Mutations at the interface of a minibinder and a bacterial phosphoribosyltransferase

The target is a bacterial phosphoribosyltransferase: MTPPWRDRDRSESAGYADRRQAGTVLAERLVGLKGRRDVLVLALPRGGVEVAYEVARALDAPLDVLVVRKIGAPGREELALGALATGDVLVLDERLARQFGVGGQELTALKERARVELERRERLYRGDRPPLDVAGKVVVLVDDGLATGSTMRAAVAALRTRRPLRVVVAAPVGPPPVCQIIREEADEVVCLLEPPAMYAVGSWYGDFSQTSDDEVRRLLDAARAEYEAAAPVAGRDAVSGADDGDGSAADERRSGGRPEAVSGAGAPDDRGDEDGR

The starting minibinder, which is the first template: MYLGEGFSEEETDEIIKDAKEMLADIDEDFEVAFVFDRDGYTYYLLVDLEIDGEDGTLFVSYIKVPKQ

In silico complex, binder last:
Amino acid sequence: MTPPWRDRDRSESAGYADRRQAGTVLAERLVGLKGRRDVLVLALPRGGVEVAYEVARALDAPLDVLVVRKIGAPGREELALGALATGDVLVLDERLARQFGVGGQELTALKERARVELERRERLYRGDRPPLDVAGKVVVLVDDGLATGSTMRAAVAALRTRRPLRVVVAAPVGPPPVCQIIREEADEVVCLLEPPAMYAVGSWYGDFSQTSDDEVRRLLDAARAEYEAAAPVAGRDAVSGADDGDGSAADERRSGGRPEAVSGAGAPDDRGDEDGR
Amino acid sequence: MYLGEGFSEEETDEIIKDAKEMLADIDEDFEVAFVFDRDGYTYYLLVDLEIDGEDGTLFVSYIKVPKQ
């Protein structure tokens, strides 16, 4: 017997008007990260981008997406054998892969199909931006709800292989057992509402209209423009906190001076400010 | 608490079939957790339908916890 999803107003806040409002509420629980120079907000598209946009703005942090493409088992495609994530990171359920006899050439073929799909979606959202770089950062992974948890769990696993400083999962709503599983895998989970009888994520939103691919692009572009133009206090300071003193001096890199790449080398030399903010 | 944790193949097939039937007419991104009790457990049937153009991909999982 499927319980009704319409137990609205179960939470103290009675749900959210829309994803953007949920994002502003979620950001309030993340204010301790505001002002850090090593925070990156990553959204799980599509709907997660609307929530994450407000989080990134509140934290004065850059926003990007982490695309995950699940890989279905042969003959049972509804069961995720693993996932491929932004940065070409494969997360594989080794036990399930062995159970279905998937390895060698078959695994390579499955990966390649997932890669084609992943790259198409990444180009659609991120254009020609360089590969995502999460190393050494406090990554805040955001979705609009943790109904399945499987995409978020794959994202966490993929990020772990790339050595972030810390992985914080944040969502406005998710059922308790999903949240508990993710707490065991991430460094922190911030989930505002944990209703036992959650049903559909959209039940907790007054407006849960489908987020389009165009809206994803628009929000990413807007967040980048706002971050670069109005970075808090940090127009120059964020870039130059430990600027040339940290080795980016090699930026002479040749002749031209600054060519390309931001050789930020900017080690996060913060001093004793703990995570408690 | 994932698929494969002591669930029979028949049980898994039944759940997938039910998810497909529940969502047969959906053609937009859709994420849902259906909650129900069965045989002393609470199930969270977790369904993710992702639409890419005219193609859709359905993934199903579930969490099975002792009923509290």

All structures and binding outcomes here are computed predictions, and none comes from an experiment.

The first step combines E9I, at a helix position with no stable contact, and A33R, where the first strand makes a backbone hydrogen bond with target Y199. The complex shows impaired predicted binding. I9 meets target R76, and R33 keeps the backbone bond while reaching target A147, P175 and M198. However, the binder shifts and its V32 and F34 leave target Y199, which may outweigh these gains.

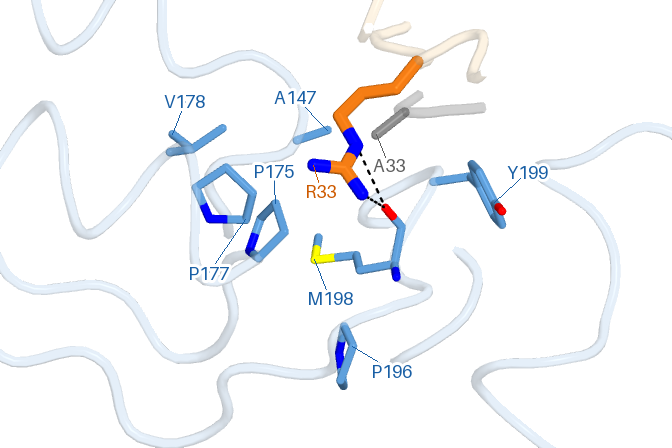
A33R beside target A147, P175, M198 and Y199, with the old side chain gray, the new one orange and target residues blue. Each close-up shows one of several predicted models, with close polar atoms joined by dashes; the discussion ignores those that don't recur across predictions.

The second step makes A33T at the same backbone pairing, F36H at a first-strand position without lasting contact, and L58N, where the third strand grazes target E77 and E78. Predicted affinity falls steeply. No reliable pose emerges, so the cause cannot be traced.

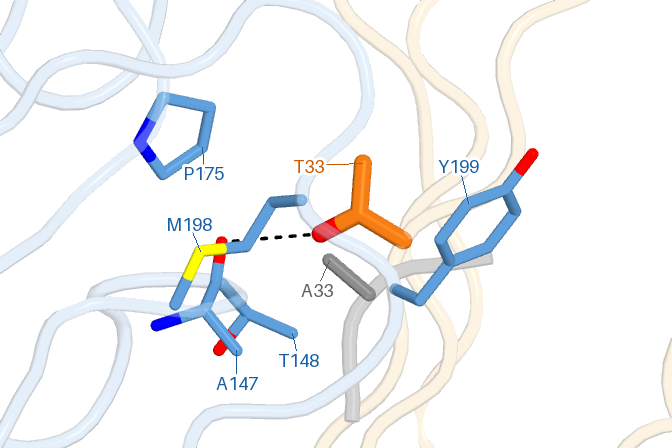
A33T with target A147, T148, P175, M198 and Y199.

Next, D13G, D29L and D48E change aspartates in the helix, a loop and the second strand, salt-bridged to target R76, R46 and K70 respectively. The variant is predicted to bind worse. The pose shifts, and E48 retains its bridge, but G13 loses contact and L29 only brushes target A200. Removing charges that complement the target's arginines is a plausible cause.

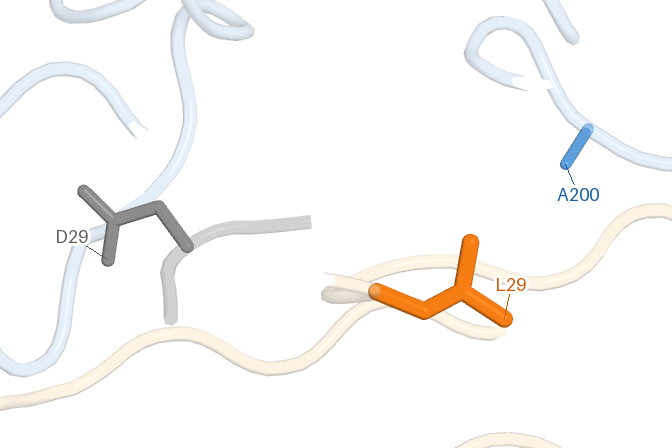
D29L near target A200, with the old binder superposed on the new pose.

The fourth step joins M1P, at the free amino terminus, to D48V and L58Q, at the positions facing target K70 and E77–E78. Per the model, recognition of the target is severely impaired. The binder cannot be placed with confidence; valine cannot form the K70 salt bridge, but its share of the loss is unknown.

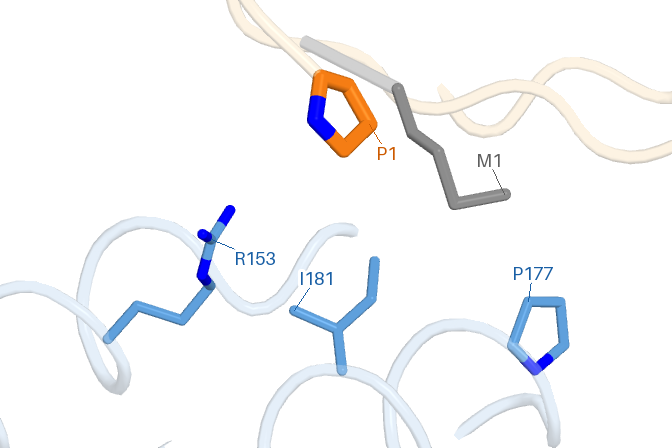
M1P with target R153, P177 and I181.

A33M and F36W then enlarge the first-strand residue paired with target Y199 and the phenylalanine that lacks a stable partner. Per the model, affinity probably does not change. M33 keeps the backbone bond and lies against target P175, M198 and Y199, while W36 reaches target P4. As the pose shifts, binder Y44 loses its hydrogen bond to target P196, perhaps cancelling the added packing.

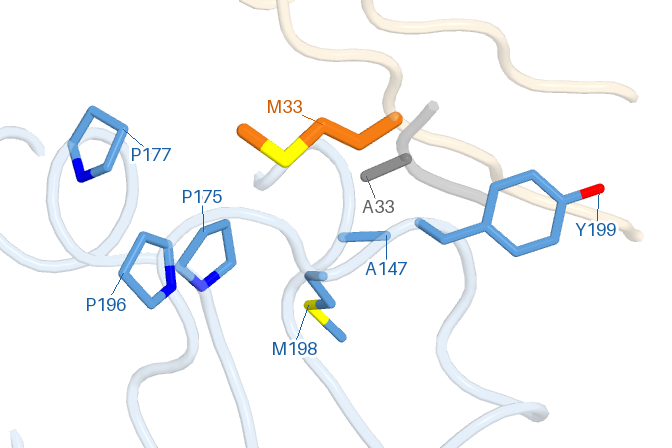
A33M with target A147, P175, M198 and Y199.

The sixth step pairs E50V, at a second-strand residue skimming target R69, with F59G, at a third-strand ring resting on target K70 and A80. Predicted binding trails that of the template. Both new residues make only marginal contact, and the binder's helix gives up contacts with target R76, E78 and L79 for others with W5. Glycine cannot replace the ring's packing, which may let the binder slide.

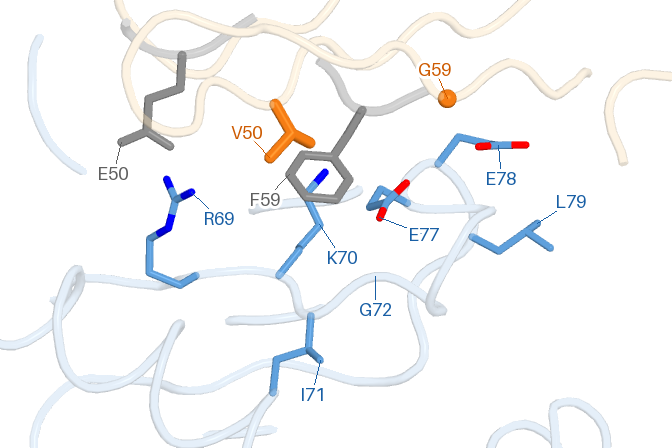
F59G and E50V with target R69, K70, E77 and E78.

L3P, D29V and E50F follow, replacing a loop leucine against target L79, the aspartate bound to target R46 and Q210, and the glutamate near target R69. The complex shows weaker predicted binding. No dependable pose is found, though losing acidic groups beside arginines may contribute.

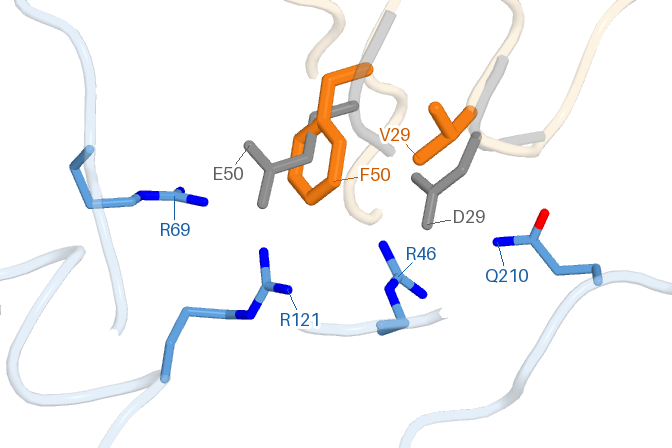
D29V and E50F with target R46, R69, R121 and Q210, the variant superposed on the template's pose.

The eighth step makes E31Y, where the first strand touches target A147, and D48T, again opposite target K70. Computed affinity drops sharply. The pose is too uncertain to interpret, but threonine, like valine, lacks the charge that paired with the lysine.

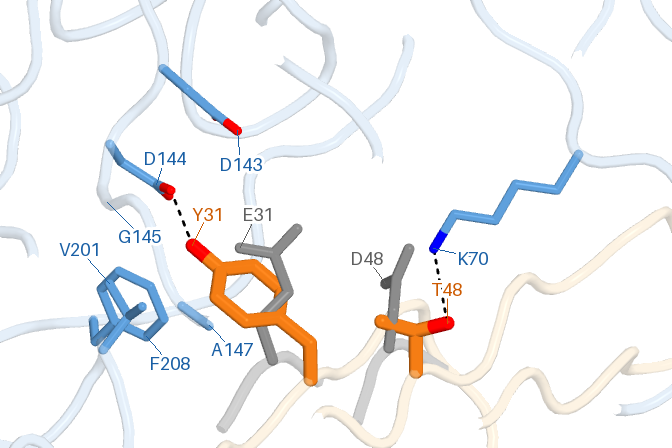
E31Y and D48T with target K70, D143 and A147.

G4E and I26Y alter loop residues, the first barely reaching target R95 and the second without a stable partner. The variant is predicted to bind better and becomes the template. E4 forms a salt bridge with target R76, which binder D13 releases, while Y26 stays unengaged. In the shifted pose, binder D29 pairs with target R69 and binder F30 meets target A200. The new charge pairs may explain the gain, though neither mutation is tried alone.

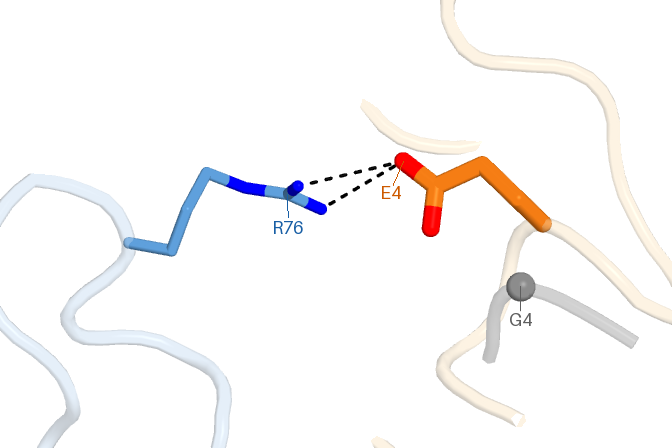
G4E beside target R76, with the old binder superposed on the new pose.

The tenth step combines A19L, at an unengaged helix position; F30Y, where the first strand rests on target A200; and I51V, where the second strand's backbone hydrogen-bonds to target R69 and R121. Per the model, recognition is enhanced, and all three mutations are carried forward. L19 packs against target W5, Y30 makes only light contact, and V51 keeps the R121 bond. Binder D18 also settles against W5, and binder Y2 gains a hydrogen bond to target D93. Covering the tryptophan's large nonpolar ring is a likely contribution, although the mutations are not separated.

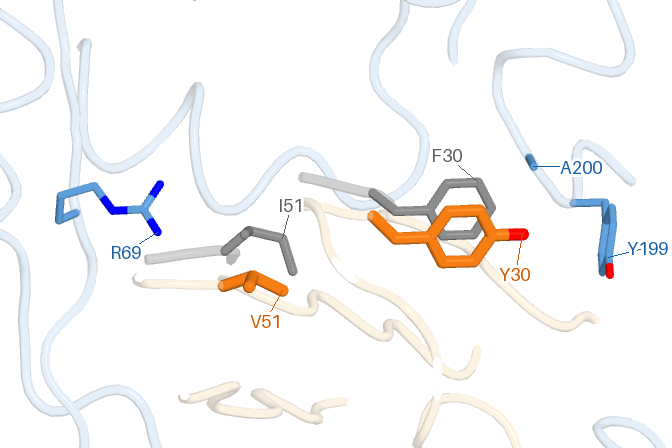
I51V and F30Y with target R69, Y199 and A200.

L45I and F59H change a second-strand leucine on target W5 and the ring now covering target K70, I71 and A80. Modelled affinity is greatly lowered. I45 loses the tryptophan, the more polar H59 lies against target E77 instead, and binder Y2 leaves its site. Both positions seem to need a closely fitting hydrophobic side chain, though either could dominate the loss.

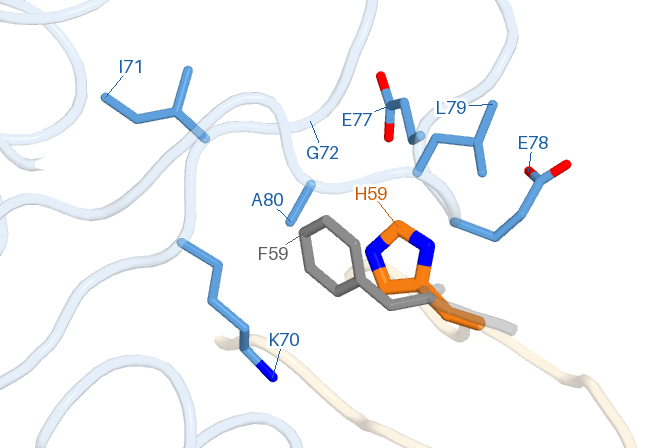
F59H with target K70, I71, E77 and A80.

The twelfth step makes Y44R, where the second strand lies on target P175, P177 and P196, and D48L, where aspartate now hydrogen-bonds to target T148 and S150. Predicted binding falls far behind the template's. R44 preserves much of the proline contact, but L48 merely touches target K70, and binder V32 and F34 lose target Y199. Leucine's inability to accept hydrogen bonds from the hydroxyl groups may be part of the cost.

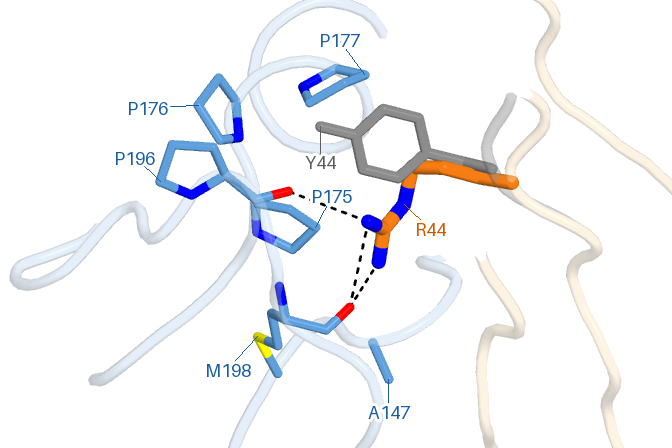
Y44R with target P175, P177, P196 and M198.

E5D and E28A shorten loop glutamates that are salt-bridged to target R95 and R46, respectively. The complex shows reduced predicted binding. D5 loses contact, perhaps for lack of reach, and A28 retains only its packing on target Q210. Binder D29 takes over target R46 in a shifted pose, but gives up R69, and the bridge from binder E4 to target R76 is lost.

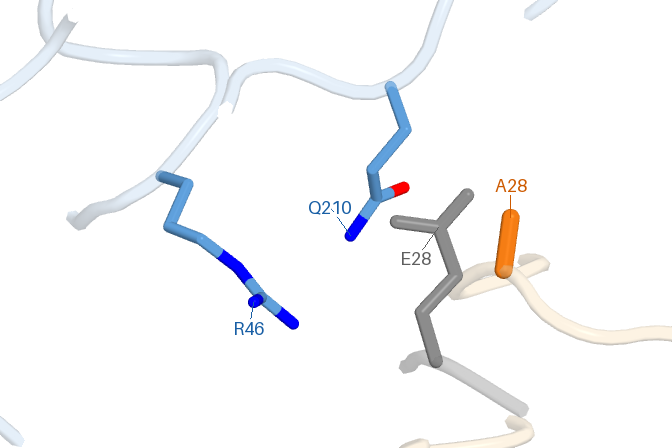
E28A with target R46 and Q210.

Y2M, V32P and D48Q replace the loop tyrosine on target L79, D93 and L96, the first-strand valine on target Y199 and A200, and the aspartate bonded to target T148 and S150. Predicted affinity plunges. M2 disengages, P32 makes only glancing contact, and Q48 bonds to target K70 and T151 instead. Proline also suits strands poorly, so any of these mutations could be responsible.

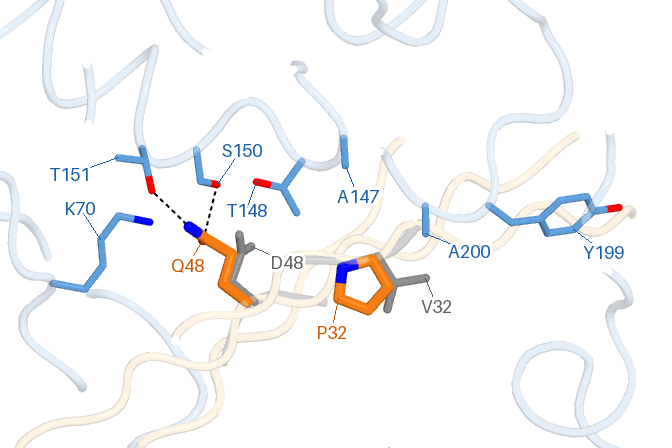
D48Q and V32P with target K70, T148, S150, T151, Y199 and A200.

The best design overall comes from the tenth step and carries G4E, A19L, I26Y, F30Y and I51V. It is predicted to bind far better than the starting design, with a confidently modelled interface.

Its sequence: MYLEEGFSEEETDEIIKDLKEMLADYDEDYEVAFVFDRDGYTYYLLVDLEVDGEDGTLFVSYIKVPKQ

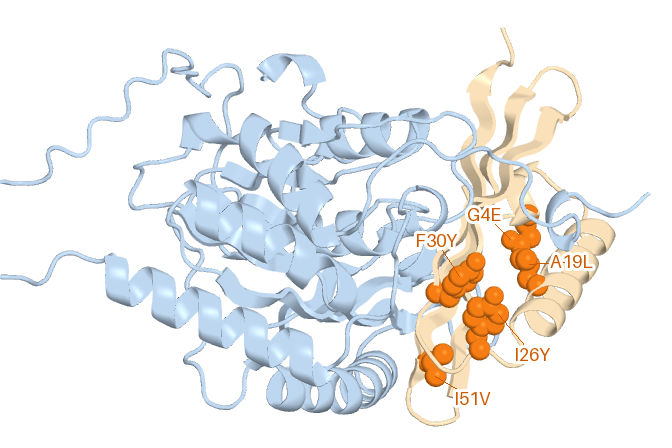
The final complex, with the target pale blue, the binder pale orange and side chains that differ from the start as orange spheres.

The predictions favor acidic binder residues along the target's arginines: E4 at R76, E5 at R95, E28 at R46, and D29, E50 and D52 around R69. They also favor aspartate at binder position 48, beside target K70, T148 and S150; every variant replacing it, even with glutamate, fares worse, though always alongside other mutations. Hydrophobic and aromatic binder residues supply the packing: L19 and L45 on target W5, F59 on K70, I71 and A80, Y2 on L79 and L96, and Y44 on the prolines. The backbone of binder A33 pairs with target Y199, flanked by binder V32 and F34. The changes to avoid, as far as these combined mutations show, are those that neutralize or shorten the acidic side chains, remove the aromatic rings, or disturb the strand beside target Y199.